# A nanobody against the bacterial molecular ruler co-factor for RNA

The site on this bacterial protein, the molecular ruler co-factor for RNA, posed a mixed chemical problem. Methionines and alanines lay among many arginines and an occasional glutamate, so a binder had to cover nonpolar surface while leaving nearby charges and backbone groups either paired or in water. Nothing here was measured: every structure and every effect on binding is a prediction.

Target sequence: MVRKRVPLRMCAGCGEMKPKKELVRVVKAPDQKDEDGRVVRPGEISLDPTGRKPGRGAYVCRDINCLRAARKARRLERAFSCQIPAEVYDRLEEEIGK

Starting nanobody, numbered sequentially along the chain: EVQLVESGGGLVQPGGSLRLSCVGSGRNISDYTLGWYRQAPGQEPEFLARIIDGDDTRYADSVKGRFTISRDLAKSTVYLQMDYLKPEDTAVYYCNAARFETMEAAWGQGTQVTVSS

Structure prediction before any mutation:
């Protein structure tokens, strides 16, 4: 089947399955932890245009409206299991919008 | 992992109706974004509809007003009601289940819908 030859991912904004080339990855880098497993420095959340950054990923369309929909629905927070400050979202929106 | 099986496809005359079913097993489908897609020979896959949390629905413009997605959690089933069918609706129809948290996605094997006089 043609769809299985092209890796598809769900957009966190619109919920449609799309080829990865139509999406941009948002990544939460791994947390830095101490010897007791306590988080010393939380992993950074950023865009990952090459798909090569380590960490937990989610995908959105290359359309600011999809990032805003994901923000409104708190879907990145659920995907990363963490709170995301407004300033982080503002930076992501600027990067997608150029 | 969730497993999906479509049924309800077949041959129907233009203007007719069909109801597709997609039964999920292995995992609770309530945790998934559920959707329907189709692919005709020689064409790219086409999004039709998806449903989130039972009440957040989206439809492709080509089927809006004619197709309705719904689900029944007690039966672990997602449906696509298709009305006013046209020859251009002829395709293999696939259901899909995906989770935002894991990038996990599952697809059914497909069910053929043929609209022809």
């Amino acid at each position: 089947m043609v769809r299985k030859r092209v890796p598809l991912r769900m957009c966190a904004g619109c919920g449609e399955m799309k080829p990865k080339k139509e999406l941009v990855r948002v990544v939460k880098a791994p947390d830095q932890k101490d010897e007791d497993g306590r988080v010393v420095r939380p992993g950074e959340i950023s865009l990952d245009p090459t798909g090569r950054k380590p960490g937990r990923g989610a995908y959105v369309c290359r359309d600011i409206n999809c990032l805003r929909a994901a923000r409104k629905a708190r879907r990145l927070e659920r995907a990363f299991s963490c709170q995301i400050p407004a300033e982080v979202y503002d930076r992501l929106e600027e990067e997608i919008g150029k | 992992e969730v497993q999906l099986v479509e049924s309800g496809g077949g041959l129907v005359q233009p203007g007719g109706s069909l109801r597709l079913s997609c039964v999920g097993s292995g995992r609770n489908i309530s945790d998934y974004t559920l959707g329907w897609y189709r692919q005709a020979p020689g064409q790219e896959p086409e999004f039709l509809a998806r449903i989130i949390d039972g009440d957040d629905t989206r439809y492709a413009d080509s089927v809006k007003g004619r197709f309705t997605i719904s689900r029944d959690l007690a039966k672990s089933t997602v449906y696509l009601q298709m009305d006013y069918l046209k020859p251009e609706d002829t395709a293999v129809y696939y259901c899909n289940a995906a989770r935002f948290e894991t990038m996990e996605a599952a697809w059914g094997q497909g069910t053929q819908v043929t609209v022809s006089s």

In the starting design, Phe100 in the binder's CDR3 lay against target Met10, Ala12 and Arg75, while Arg50 in CDR2 hydrogen-bonded to the backbone of target Cys14. The framework also took part, with Tyr37 and Trp107 meeting target Met17 and Phe47 resting on target Glu16. Each variant was made from the best design so far.

## CDR3 and its neighbours

The first variant carried M103K in CDR3, and predicted affinity improved. Binder Met103 had rested on target Tyr59, whereas the lysine lay along target Arg9 despite their like charges. Framework Gln39 and Tyr94 gained hydrogen bonds to the backbone of target Arg3 and Met1, respectively, which may explain more than the lysine's own contact did. M103K was carried forward.

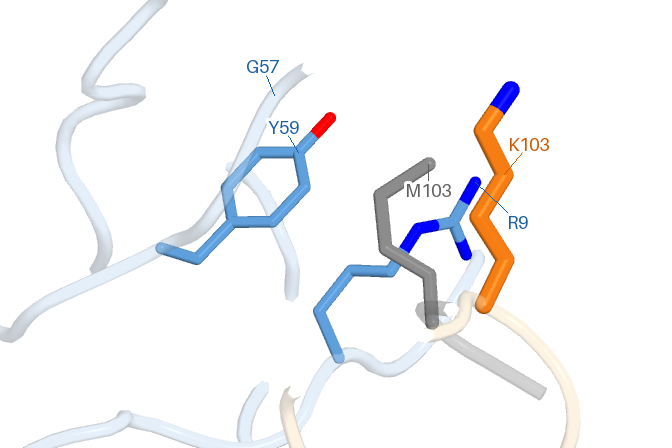
M103K beside target Arg9, Gly57 and Tyr59, with the old side chain gray, the new one orange and target residues blue. These views use one predicted model apiece and draw its polar contacts as dashes; the text follows the consensus of the predictions, so the two can differ.

With T33N in CDR1 and K103P and E104D in CDR3, the binder was predicted to perform far worse than the best design so far. Its residues 33 and 103 still met target Met10 and Arg9, and Asp104 only grazed target Lys4. The pose shifted, however, and binder Tyr37 and Gln39 lost their hydrogen bonds to the target backbone. Proline may have constrained the loop, but its effect was not isolated.

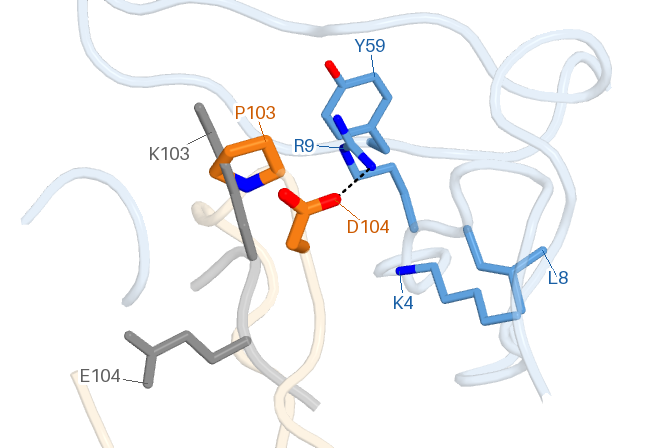
K103P and E104D with target Lys4, Leu8, Arg9 and Tyr59.

With R58L in CDR2 and N96V and F100Y in CDR3 in place, the nanobody was expected to bind much more weakly. Binder Arg58 had formed a salt bridge with target Glu16, Phe100 had covered target Met10 and Ala12, and Asn96 had made little contact. The variant could not be placed reliably on the target, so its contacts could not show which mutation was responsible.

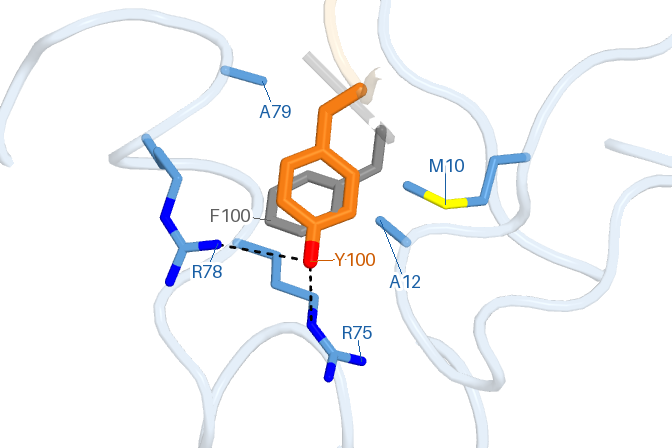
F100Y with target Met10, Ala12, Arg75, Arg78 and Ala79.

Relative to the best design so far, R99L in CDR3 weakened the modelled association. Arginine and leucine alike only brushed target Met10. Binder Gln39 lost its hold on target Arg3, but no contact at position 99 explained the decline.

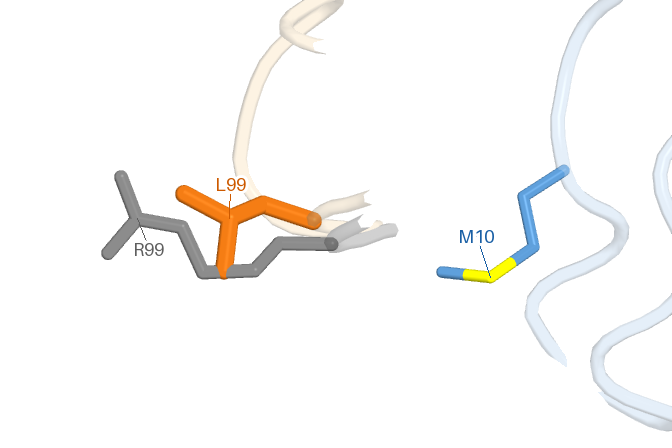
R99L beside target Met10.

## The CDR2 face and the base of CDR3

With R58Y in CDR2, the computed association deteriorated sharply, and no dependable pose emerged. Binder Arg58 had lain against target Cys14 and paired with Glu16. Tyrosine could not supply that charge, and its rigid ring may have fitted poorly where a flexible chain had been.

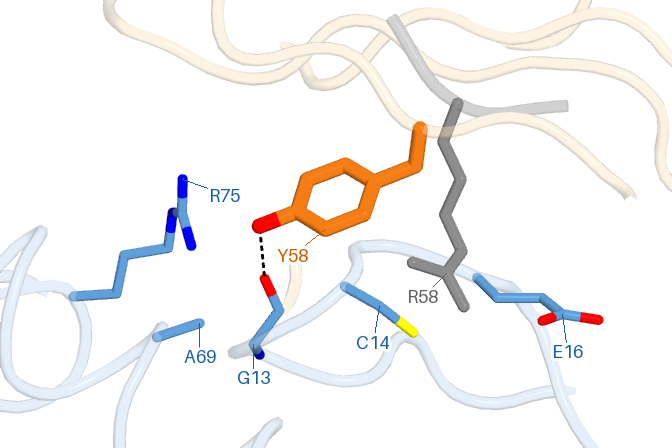
R58Y with target Gly13, Cys14, Glu16, Ala69 and Arg75.

Predicted affinity after R50D in CDR2 stood far below that of the best design so far. Binder Arg50 had hydrogen-bonded to the backbone of target Cys14 and covered Gly15. Aspartate is much shorter and cannot donate a hydrogen bond to a backbone carbonyl, a plausible cause, although the variant's pose was too uncertain to check.

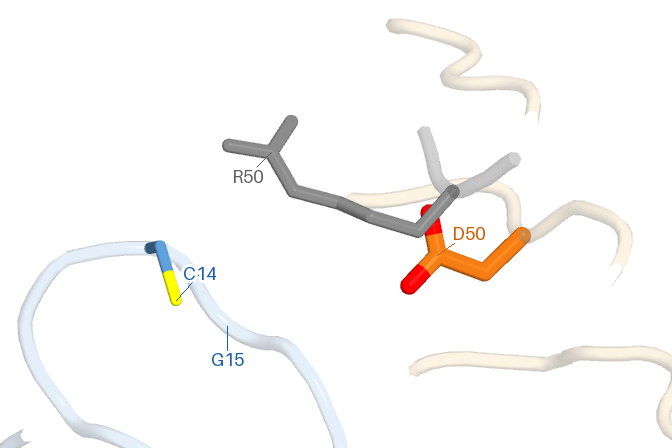
R50D beside target Cys14 and Gly15.

The next variant carried D56Y, also in CDR2, and predicted affinity worsened greatly. Binder Asp56 had only just reached target Arg75, yet without it the complex had no reliable arrangement. So light a contact did not explain the loss, though a negative charge may have suited this arginine-rich surface.

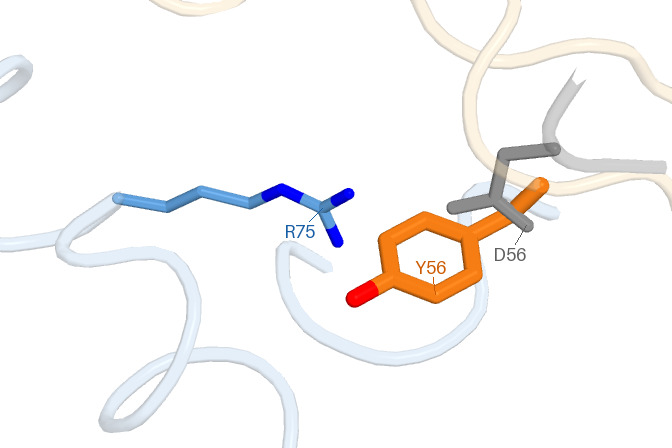
D56Y near target Arg75, with the variant laid onto the earlier design's pose.

With A105G at the base of CDR3, the binder was predicted to underperform the best design so far by a wide margin. The alanine's methyl group had touched target Met17, whereas glycine made no lasting contact. Binder Ala98 also left target Met10, and framework Gln109 lost a backbone hydrogen bond to target Met1. Lost packing or a looser backbone could have been responsible in this background.

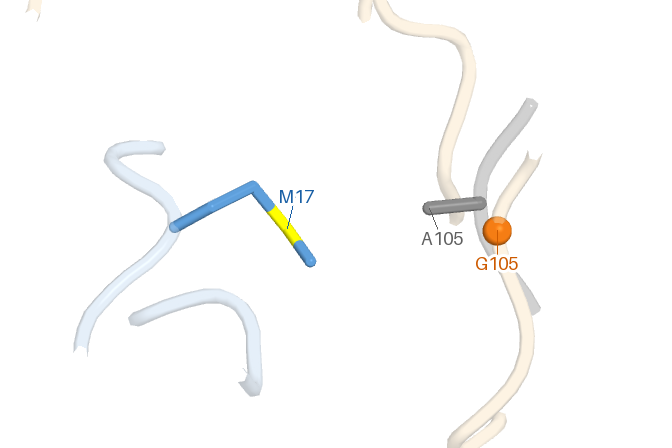
A105G beside target Met17.

With I52F in place in CDR2, the nanobody was expected to bind better. Isoleucine had scarcely reached target Arg75, while phenylalanine spanned target Met10, Gly15 and Arg75. The pose shifted: binder Arg50 moved its hydrogen bond from the backbone of target Cys14 to that of Gly15, and binder Gln39 released target Arg3. The larger, flat ring probably covered surface that isoleucine had left open. I52F was carried forward alongside M103K.

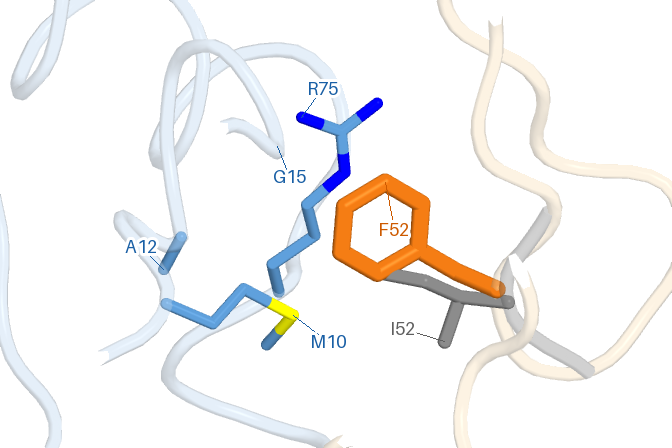
I52F with target Met10, Ala12, Gly15 and Arg75, the old binder laid onto the new pose.

Relative to this new best design, G54D in CDR2 weakened the predicted association. The aspartate formed a salt bridge with target Arg78, which glycine had hardly touched, and binder Asp53 paired with the same arginine. Meanwhile, binder Phe52 lost target Met10, Phe47 lost target Gly15 and Ala98 lost target Met17. The added charge pairs apparently did not repay the lost packing.

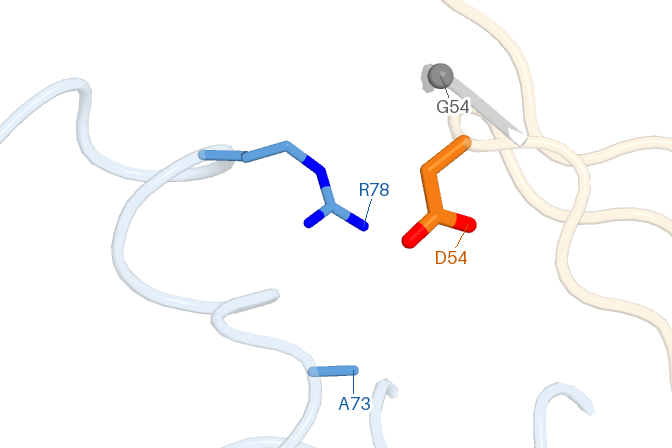
G54D with target Ala73 and Arg78.

## Where CDR2 and CDR3 meet the target

With R50K in CDR2 and F100L and E101D in CDR3, the modelled association deteriorated. Binder Lys50 kept the hydrogen bond to target Gly15 but left Met10, and Leu100 no longer reached target Ala58 or Arg75. Binder Glu101 had formed a salt bridge with target Arg25 and a hydrogen bond to the Gly57 backbone, and the shorter aspartate held neither. The pose also shifted. All three side chains had become smaller, which suggested a loss of reach without singling out one mutation.

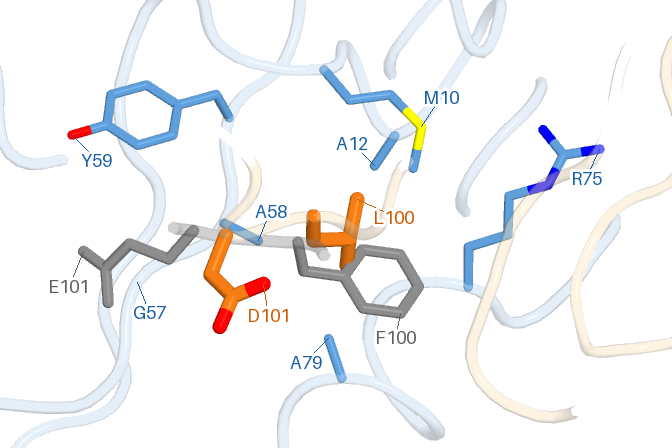
F100L and E101D with target Met10, Ala12, Gly57, Ala58, Tyr59, Arg75 and Ala79.

Predicted affinity after R50K, N96L and F100L stood far below that of the best design so far. Binder Lys50 bonded to the backbone of target Cys14 and Gly15, Leu100 again covered less than phenylalanine had, and Leu96 lost the asparagine's faint contact with target Met17. As in the previous variant, framework Tyr37 came away from target Met17, so the shared mutations may have disturbed the binder's seating.

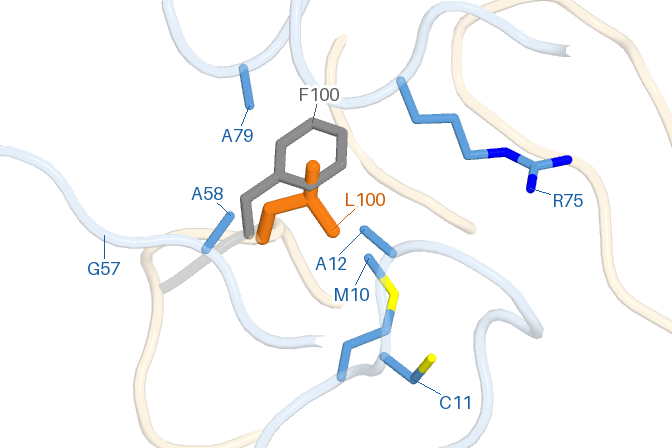
F100L among target Met10, Ala12, Ala58, Arg75 and Ala79.

Another variant combined D53T and R58W in CDR2 with N96I in CDR3, and computed affinity worsened greatly. Binder positions 53 and 96 remained marginal contacts, while Trp58 kept target Cys14 and added Ala69. Elsewhere, binder Tyr37, Phe47 and Arg50 lost packing against target Met17, Gly15 and Met10, respectively. The bulky indole may have displaced them, though it was not tested alone.

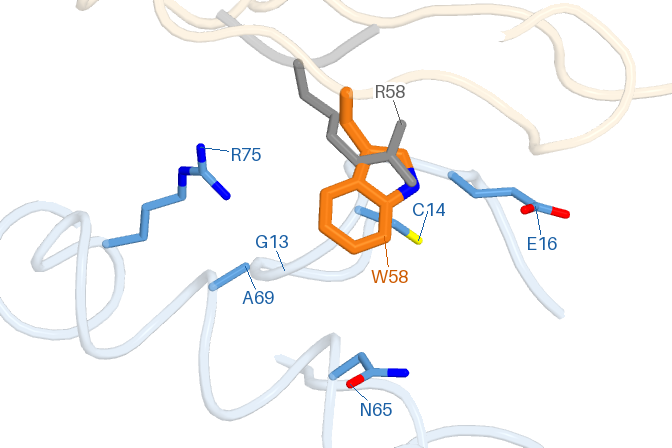
R58W with target Cys14, Glu16, Asn65, Ala69 and Arg75.

With D56W in CDR2 and T102A and K103Q in CDR3, the binder was predicted to fall far short of the best design so far, and its placement was uncertain. By this stage binder Asp56 had a salt bridge with target Arg75, while Lys103 and, faintly, Thr102 touched target Arg9. The result echoed D56Y and fitted a preference for a small acid at position 56, but the CDR3 mutations could have contributed.

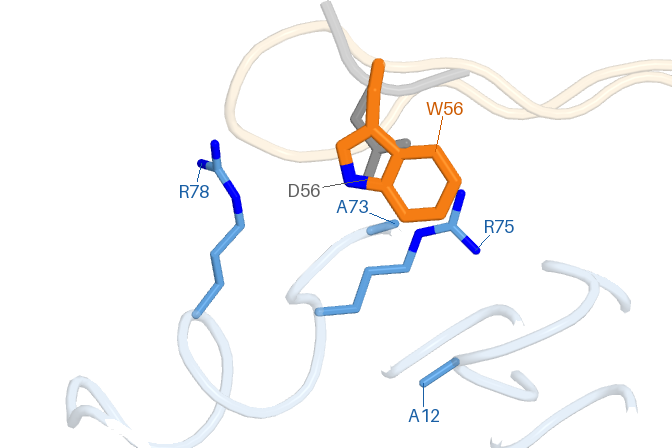
D56W with target Ala12, Ala73, Arg75 and Arg78, the variant laid onto the earlier design's pose.

## The edges of the interface

With T57I in CDR2 and R99L and A105G in CDR3 in place, the nanobody was expected to bind better. Binder Ile57 and Gly105 gave up faint contacts with target Arg75 and Met17, and Leu99 only skimmed target Met10. The gains lay elsewhere: binder Arg58 hydrogen-bonded to the backbone of target Cys14, and the backbone of binder Glu101 bonded to target Arg9.

R99L and A105G had each been unfavorable alone, before I52F shifted the pose. Binder Ala105 had since drawn back from target Met17, so its methyl may have become cheaper to lose. No single mutation could be credited, and all three were carried forward.

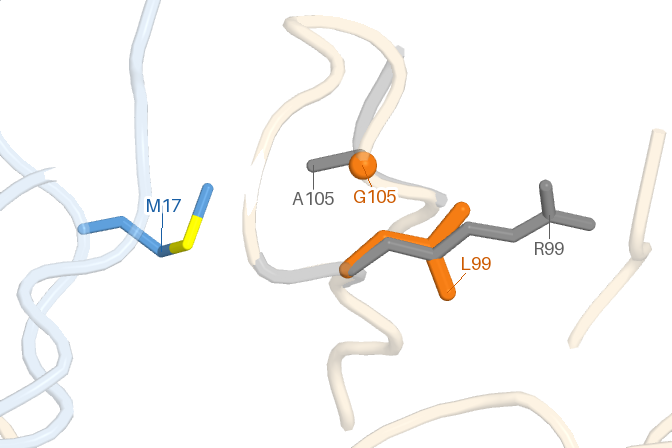
R99L and A105G with target Met17.

Relative to the best design so far, R58T in CDR2 left the predicted association about the same. Threonine gave up the arginine's hydrogen bond to target Cys14 and salt bridge with Glu16, but bonded to target Arg75, while binder Phe52 gained target Ala12. The positive charge thus seemed dispensable in this background, and the earlier replacements may have suffered from bulk or nonpolar character. R58T was not carried forward.

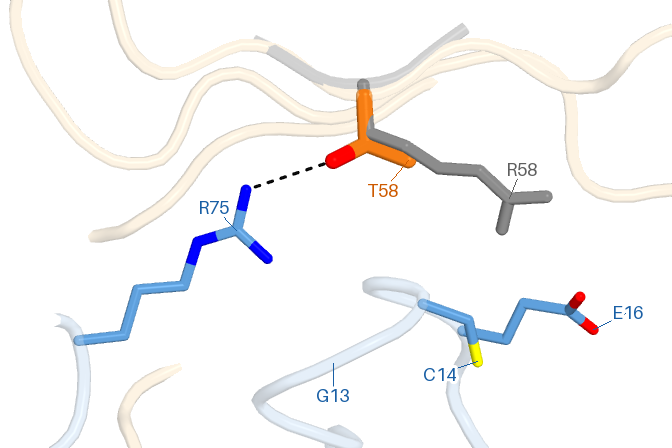
R58T with target Gly13, Cys14, Glu16 and Arg75.

## The interface as a whole

The best design overall carried I52F, T57I, R99L, M103K and A105G. It was predicted to bind far better than the starting nanobody, and its interface was modelled with confidence.

Final sequence: EVQLVESGGGLVQPGGSLRLSCVGSGRNISDYTLGWYRQAPGQEPEFLARIFDGDDIRYADSVKGRFTISRDLAKSTVYLQMDYLKPEDTAVYYCNAALFETKEGAWGQGTQVTVSS

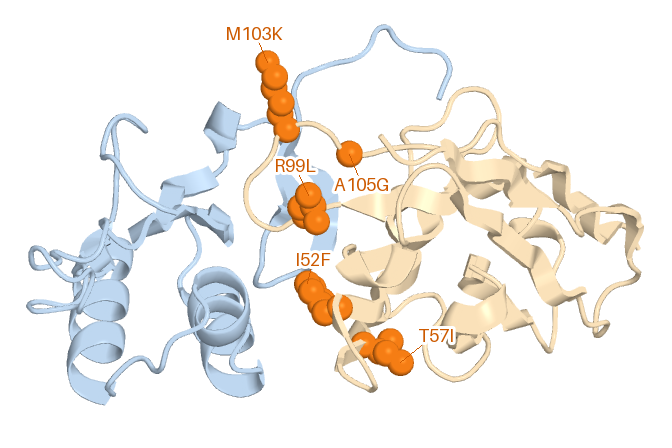
The final complex, with the target pale blue, the binder pale orange and side chains that differ from the start as orange spheres.

The predictions favored a nonpolar centre around target Met10, covered by phenylalanines at binder positions 52 and 100 with help from Thr33 and Ala98. Beside it, framework Tyr37 and Trp107 held target Met17, and Phe47 covered target Gly15 and Glu16. Around this centre they favored a long hydrogen-bond donor at binder position 50 for the target backbone, aspartate at 56 for target Arg75 and, less certainly, glutamate at 101 for target Arg25 and Gly57. Binder position 58 accepted arginine or threonine, and lysine was preferred to methionine at 103.

The predictions disfavored an acid at binder position 50 or 54, aromatic rings at 56 or 58, and every combination that replaced Phe100. Extra salt bridges to target Arg78 did not rescue variants that loosened contact with target Met10 or Met17, so the modelled results favor preserving the packing on those methionines ahead of adding charge pairs.